# Side-chain edits in a minibinder against excinuclease ABC subunit A

The target is excinuclease ABC subunit A from Pseudomonadota.

Target sequence: MSIRSFLPAALIALATAFTAAPAHADPCEDIAKQLAGQIDGLKVNFSAANITYLTHPAAKELSLGCRGKDYSIELFAKTDRKMKPEFFNLVGSATALVFTVPKDDATTGTSRCLKRMGILRGNTITMRYRRLNLECTRNKADASITVRRGKNE

Starting binder sequence: MREAREIAERYGMSEDIIKLFEMQYERIYRLYKPYAKNLTPEILEEIRRNMEELFELMKKVVAEAGLGISEEEIRRAIKELEALVLRRLQ

Computed backbone of the complex, before any changes:
């Protein structure tokens, strides 16, 4: 018997369970399938409690959060504190698809949020860019970004 | 954060399951954080429903891992987690 990993974000057996048709249409599941179809290396893992977990080699954690019928969508991504170009590309591409915004705007906004963290501005940045609300954090080990759709004016 | 891990550890969950517990805790908190100043009954019911979905997932994951954790113990862990999320939101 092969060595089995039970890490939730990396469980391959749970990823195959996402091919089953759910009784309730989950907007996160639909968006996750679109992401997996359009972003190389992105796979749908599993869903629980309005969170759909994804995998991609450029991220330690990647997930979508969706609230009820209003489709309040939240994209979350985490990587090592020293962020690689592949992570910025993944976040930009996923943001553009999830929030239906131009790729250039998504890439600029998410990159600006992640890169603004530093000695002068601290380890937590909250900003708005082109109707995206962005929150970026880092600690000793990780950097992360949360993207939400901005509220109406 | 360490509090969600401590709950899972107390119930004898394996490291992989503890990480799932922590991830779910953090993500549920972040999803409802924008509404923390006005936790309406509708929001509270959504959180409760999310905890029921997590309970159902945990039953499957614990059974697949072959852990000797009872359904009642899993439910108690989930109720503790819900209380922790609500405290953090308030």
């Amino acid at each position: 018997m092969s060595i089995r990993s039970f890490l939730p974000a990396a469980l391959i057996a749970l990823a195959t369970a996402f091919t089953a048709a759910p009784a309730h249409a989950d907007p996160c599941e639909d968006i996750a399938k679109q992401l997996a179809g359009q972003i190389d290396g992105l796979k749908v893992n599993f869903s629980a409690a309005n969170i759909t977990y994804l995998t991609h080699p450029a991220a330690k954690e990647l997930s979508l959060g969706c609230r009820g019928k209003d489709y309040s969508i939240e994209l979350f991504a985490k990587t090592d504190r020293k962020m690689k170009p592949e992570f910025f590309n993944l976040v930009g591409s996923a943001t553009a698809l999830v929030f239906t915004v131009p790729k250039d705007d998504a890439t600029t906004g998410t990159s600006r949020c992640l890169k603004r963290m530093g000695i002068l501005r601290g380890n937590t940045i909250t900003m708005r860019y082109r109707r995206l609300n962005l929150e970026c954090t880092r600690n000793k080990a990780d950097a992360s970004i949360t993207v939400r759709r901005g509220k109406n004016e | 954060m360490r509090e969600a891990r401590e709950i899972a550890e107390r119930y004898g969950m394996s490291e992989d399951i503890i990480k799932l517990f922590e991830m779910q805790y953090e993500r549920i908190y972040r999803l409802y954080k924008p509404y923390a100043k006005n936790l309406t009954p509708e929001i509270l019911e959504e959180i409760r429903r999310n905890m029921e979905e997590l309970f159902e997932l945990m039953k499957k994951v614990v059974a697949e891992a072959g852990l000797g954790i009872s359904e009642e113990e899993i439910r108690r862990a989930i109720k503790e987690l819900e209380a922790l999320v609500l405290r953090r939101l308030q």

All structures and outcomes described here are computed predictions, not measurements.

## Round 1: L31E

The edit L31E, in binder helix 2, scores far below the starting design. L31 lies against the target strand at G65, C66 and R67, whereas the glutamate variant cannot be placed reliably on the target. A likely cause is the cost of stripping water from a carboxylate at this largely uncharged spot, even with R67 nearby. The starting design remains the incumbent.

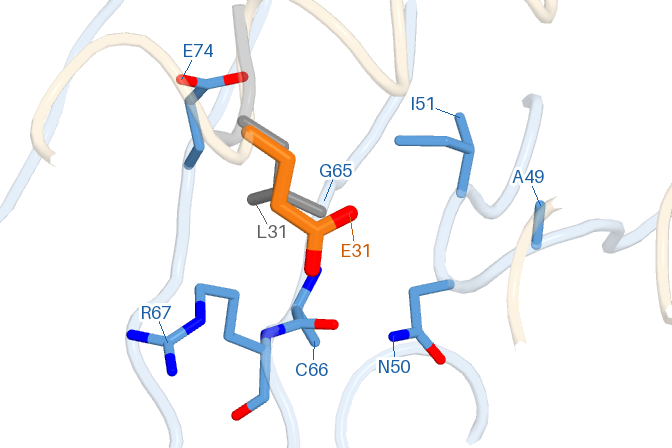
L31E near target G65, C66 and R67, with the variant laid onto the earlier pose, the old side chain in gray, the new in orange and target residues in blue. Each close-up shows one of several predicted models, with close polar atoms joined by dashes; the text follows the consensus of the predictions, so the two can differ.

## Round 2: L57P

L57P, in helix 3, leaves predicted binding about the same. The leucine rests on target F46, and the proline makes no lasting contact with the target. Proline also tends to disrupt helices, so the tolerance is not readily explained, though it suggests that this contact contributes little. L57 stays.

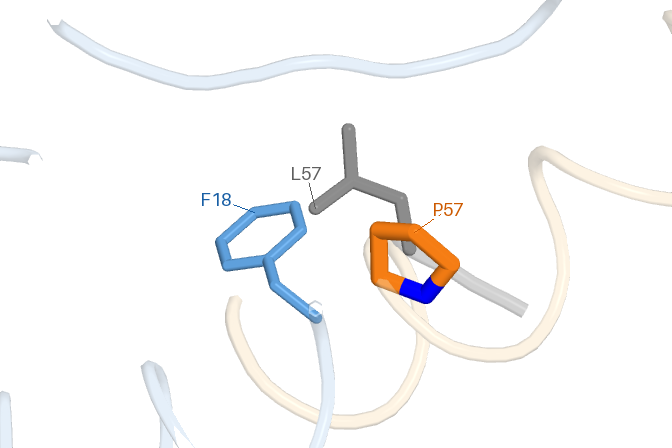
L57P with target F18, the old binder laid onto the new pose.

## Round 3: R27G

With R27G in helix 2, the modelled interface improves greatly. The arginine lies against target I51 and F76, hydrogen-bonds to S63 and forms a salt bridge with E74, while glycine only grazes I51 and E74. However, binder R30 now pairs with target E74, and binder M23 gains a backbone hydrogen bond with target Y53.

Removing the long side chain plausibly lets the helix settle against the target's strands while a neighbour takes over the charge pairing. A residue with many contacts can still obstruct a better arrangement. The G27 variant becomes the incumbent.

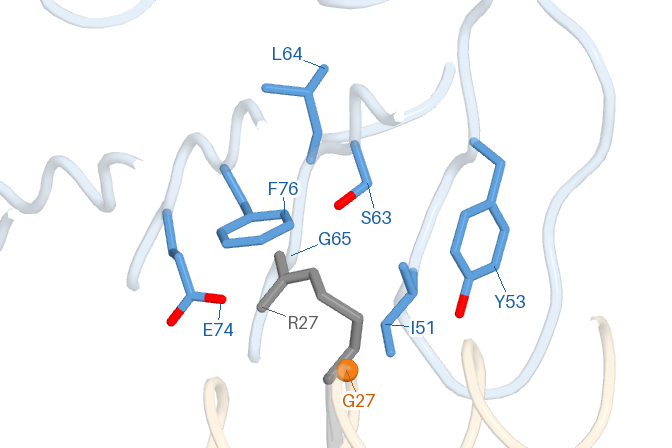
R27G facing target I51, Y53, S63, E74 and F76.

## Round 4: I28Q

I28Q, at the next position of helix 2, is predicted to strengthen binding. In the incumbent, isoleucine only brushes target A49 and I51; glutamine hydrogen-bonds to the backbone of A49. That bond appears to be worth more than the loose nonpolar contact, even though binder M23 loses its bond with target Y53 and binder Q24 fits less closely against target A48 and Y53. Q28 is carried forward with G27.

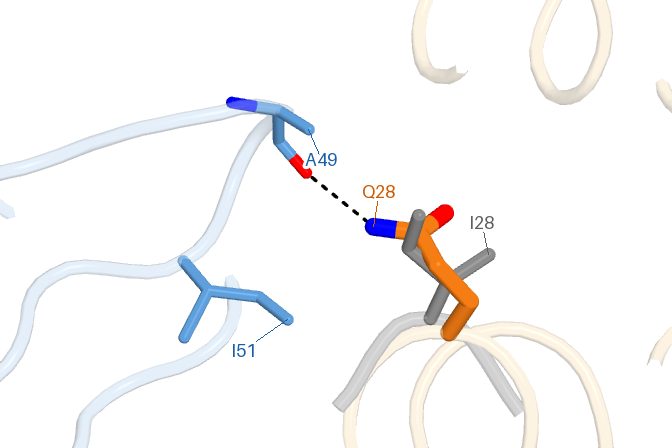
I28Q beside target A49 and I51.

## Round 5: R30L

R30L, in helix 2, brings a predicted loss. Leucine preserves the contact with target F76 and the backbone hydrogen bond with R148, but gives up the arginine's hydrogen bond to target S63 and salt bridge with E74. A salt bridge between binder E42 and target K69 also disappears. Binder L31 gains a backbone hydrogen bond with target E74, apparently too little to replace the charged group. R30 is retained.

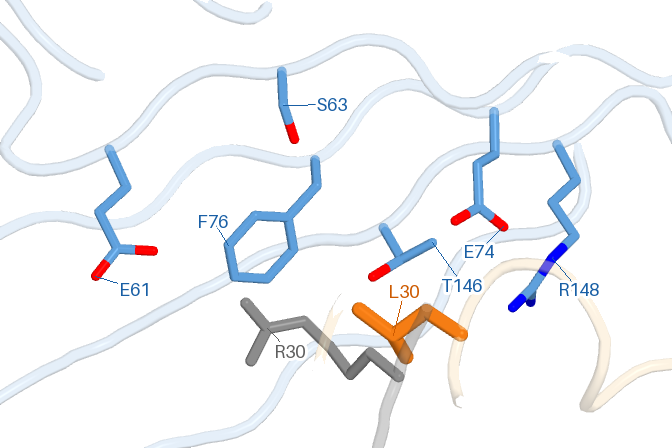
R30L among target S63, E74, F76 and R148.

## Round 6: K33A

K33A, at the end of helix 2, scores level with the incumbent. The lysine's salt bridge with target E135 gives way to a faint contact with R148, and the link from binder E42 to target K69 is lost. Binder L31 meanwhile gains contact with target N50 and I51. Either these changes offset one another or the salt bridges are worth little, as is common near solvent. The edit is not kept.

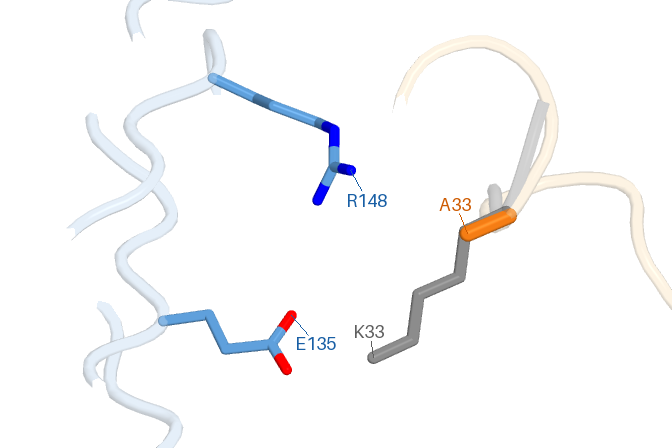
K33A near target E135 and R148.

## Round 7: A77V

The modelled interface is neither better nor worse for A77V, in helix 4. Neither side chain engages the target consistently, which probably explains why the extra bulk matters so little. A new contact between binder L54 and target A49 brings no evident benefit, and A77 stays.

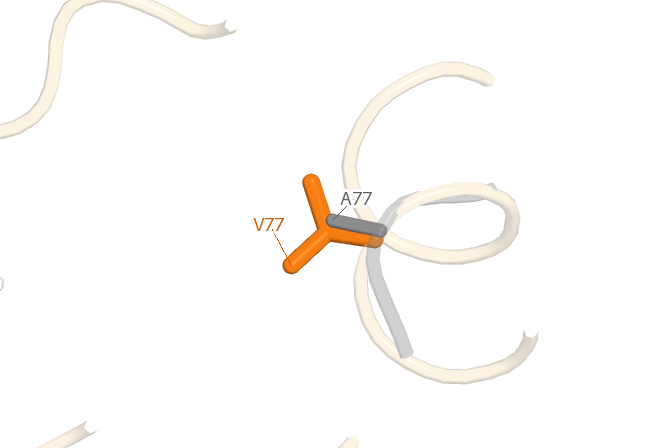
A77V, with the old binder laid onto the new pose and no target residue near enough to draw.

## Round 8: L31R

L31R is predicted to weaken binding. Arginine covers target G65, C66 and R67 as leucine does, and extends to S72 and E74, hydrogen-bonding to both the backbone and side chain of S72. The added contacts do not account for the loss. One reading, consistent with L31E, is that burying either charge here is costly; a positive one must also sit beside target R67. The incumbent keeps L31.

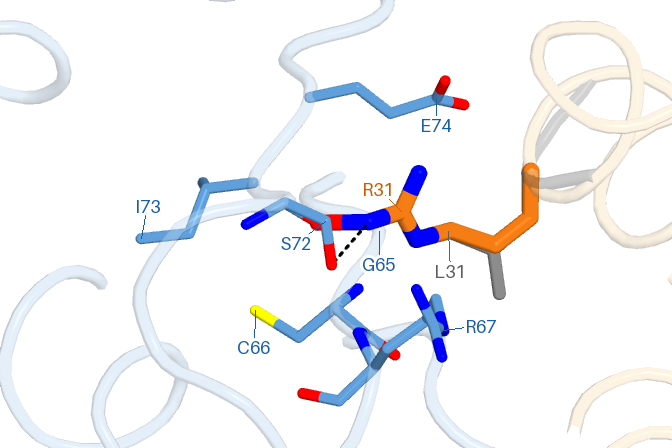
L31R with target G65, C66, R67, S72 and E74, the old binder laid onto the new pose.

## Round 9: I43V

I43V, in helix 3, makes no appreciable difference to predicted binding. Both side chains are branched and nonpolar, and both merely skim target R67, so shortening the residue seems to remove nothing the interface relies on. I43 remains.

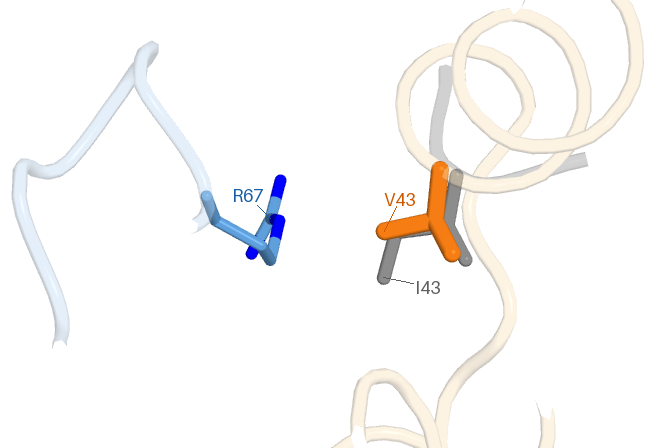
I43V next to target R67.

## Round 10: L57M

L57M scores about the same as the incumbent. Leucine by now has only slight contact with target F46 and A48, and the longer, more flexible methionine sits more fully against both. Together with the proline result, this suggests that close packing here has little influence. The edit is set aside.

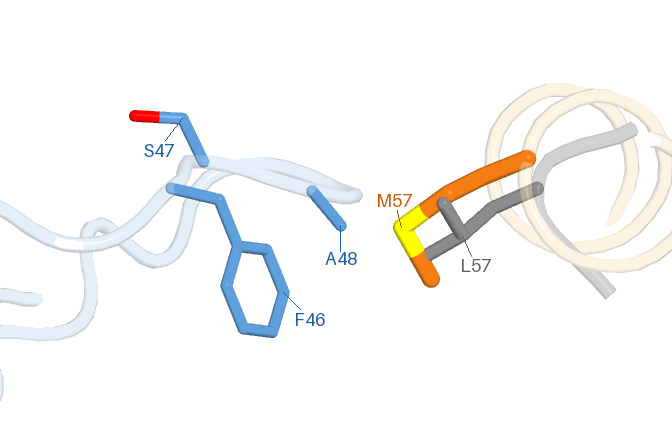
L57M alongside target F46, S47 and A48.

## Round 11: G27R

When G27R restores the original arginine, the modelled interface deteriorates. R27 recovers its contacts with target I51, F76, S63 and E74. Binder R30, however, loses its salt bridge with E74 and turns to target E135 and T137, while binder L31 loses contact with target C66. The arginines appear to compete for the same carboxylate, and the predictions prefer the arrangement in which R30 holds it. G27 stays.

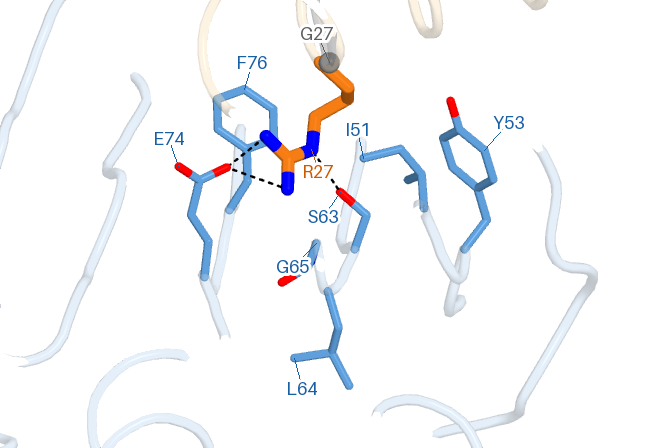
G27R facing target I51, S63, E74 and F76.

## Round 12: L31M

L31M yields neither a predicted gain nor a loss. Methionine maintains the contacts with target G65, C66 and R67 and also reaches target N50 and I51. Set against glutamate and arginine, it supports the inference that this site suits an uncharged, nonpolar side chain of roughly leucine's size. The incumbent is unchanged.

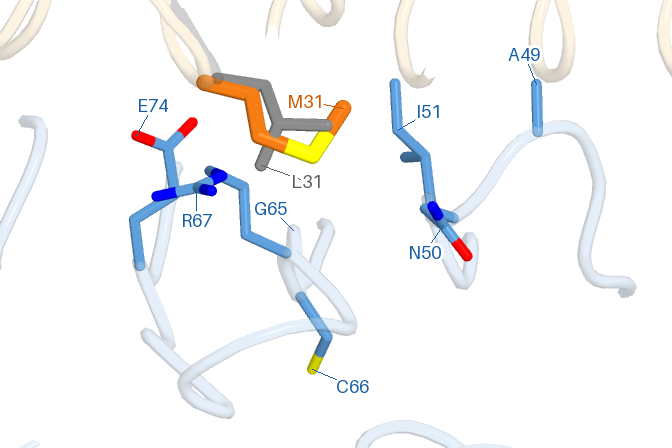
L31M among target N50, I51, G65, C66 and R67.

## Round 13: Q24E

Predicted binding holds steady with Q24E, in helix 2. Glutamine hydrogen-bonds to target Y53 and to the backbone of A48. Glutamate, which lacks the amide donor, loses the backbone bond but keeps the one to Y53 and lies closer against that residue. The exchange appears roughly even, and the edit is not adopted.

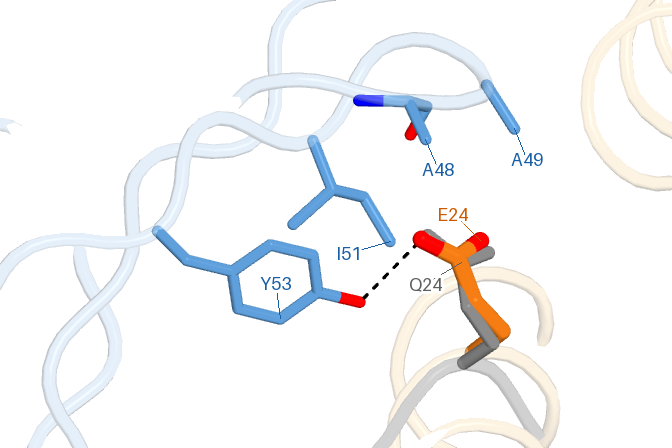
Q24E near target A48 and Y53.

## Round 14: Y35Q

Y35Q, in the loop after helix 2, scores on a par with the incumbent. Tyrosine lies along target R67 and hydrogen-bonds to it, whereas glutamine hardly reaches it. Binder L31 trades contact with target C66 for target N50, and binder E42 loses its salt bridge with target K69. These interactions around the loop seem dispensable, although the contacts alone do not show why. Y35 is retained.

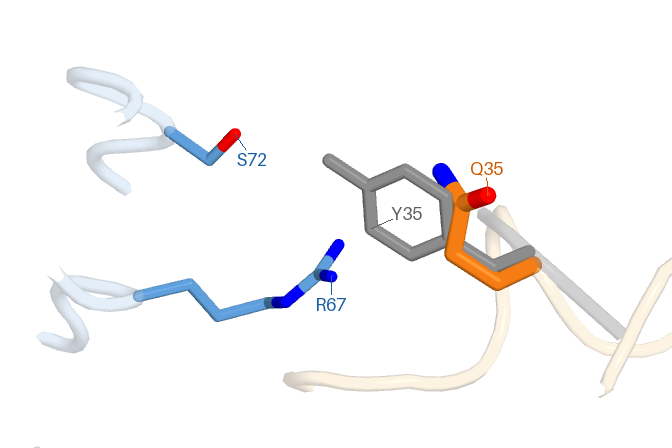
Y35Q beside target R67 and S72.

## Round 15: G27V

G27V causes a large predicted loss. Glycine sits just within reach of target I51, and with valine no dependable binding arrangement emerges. Valine branches right next to the backbone, so it may crowd a close approach that even arginine, slender and flexible, can partly accommodate. Without a reliable structure this remains an inference. The incumbent keeps G27.

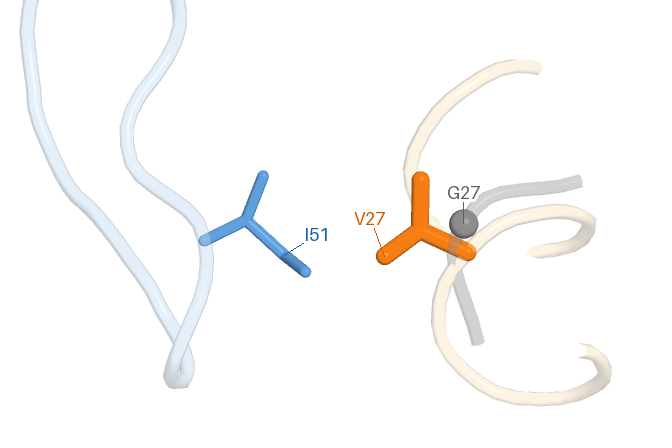
G27V next to target I51.

## Round 16: Q28Y

The modelled interface deteriorates sharply with Q28Y. Tyrosine lies against target A49 and I51, but the glutamine's hydrogen bond to the A49 backbone is gone. Isoleucine also lacks that bond and scores below glutamine, so the site seems to reward a well-placed polar group, and the bulky ring may add a steric penalty. Q28 stays.

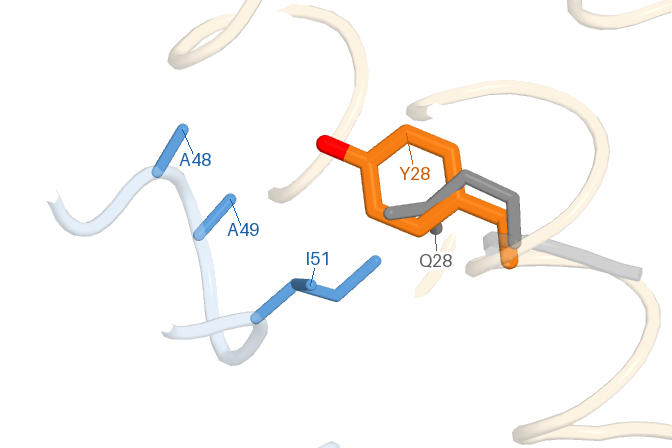
Q28Y with target A48, A49 and I51.

## Round 17: R30D

R30D is predicted to weaken binding severely. Aspartate retains the backbone hydrogen bond with target R148, but loses the interactions with S63 and F76 and puts a negative charge near E74. New contacts between binder L31 and target E74 do not rescue it. The order of arginine, leucine and aspartate fits a progression from attraction through neutrality to repulsion at E74. R30 is kept.

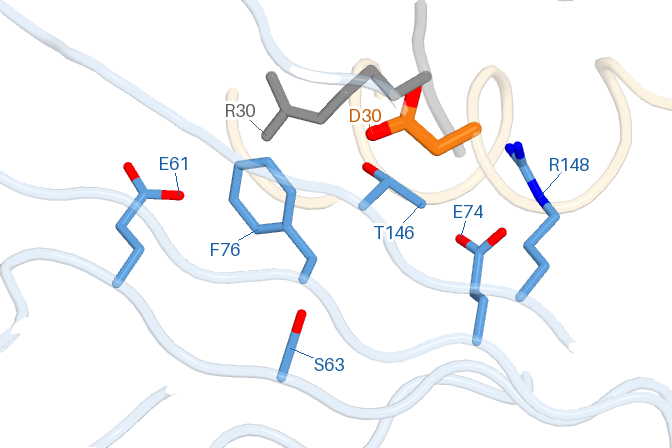
R30D among target S63, E74, F76 and R148.

## Round 18: Q24L

Q24L produces a predicted gain. Leucine gives up the hydrogen bonds to target Y53 and the A48 backbone and instead rests against Y53. Elsewhere, binder Y32 and E46 gain hydrogen bonds to target N50, and binder L31 shifts its contact from target C66 to that same asparagine.

Since glutamate also lies against Y53 without benefit, the advantage may come from offering the aromatic ring a nonpolar partner, from the new bonds nearby, or from both. L24 is carried forward.

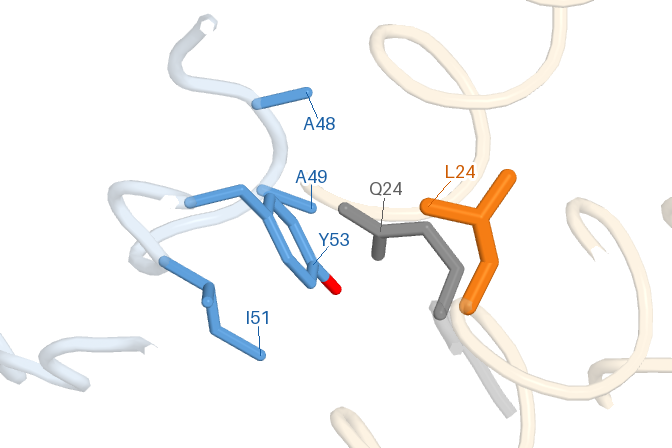
Q24L near target A48, I51 and Y53.

## The final design: Q24L/R27G/I28Q

The best design of the series is Q24L/R27G/I28Q. It scores far above the start, and its interface is predicted with confidence.

Final binder sequence: MREAREIAERYGMSEDIIKLFEMLYEGQYRLYKPYAKNLTPEILEEIRRNMEELFELMKKVVAEAGLGISEEEIRRAIKELEALVLRRLQ

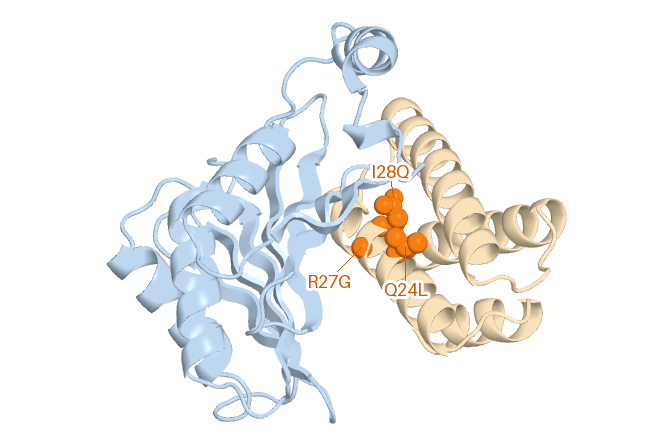
The whole final complex, with the target in pale blue, the binder in pale orange and the side chains changed by Q24L/R27G/I28Q as orange spheres.

## What this target wants from a binder

The predictions favor an interface carried by binder helix 2, lying across the target's strands. They prefer leucine at position 24 against target Y53, glycine at 27 opposite target I51, and glutamine at 28 to bond with the backbone of target A49. Position 30 does best with arginine paired to target E74, and position 31 with leucine or methionine over target G65 and R67.

Around this core, binder M23 meets target Y53 and E61, binder Y32 and E46 engage target N50 and R67, and binder N50 and E53 bond to the backbone of target A49, though no edit tests their importance. Binder positions 33, 35, 43, 57 and 77 tolerate the edits tried, without gain.

The predictions disfavor a charge of either sign at binder position 31, a branched or long side chain at 27, a bulky ring at 28, and the removal or especially the reversal of the positive charge at 30. Additional contacts alone are a poor guide here: the favored designs leave the helix room to fit and match each side chain to the chemistry it faces.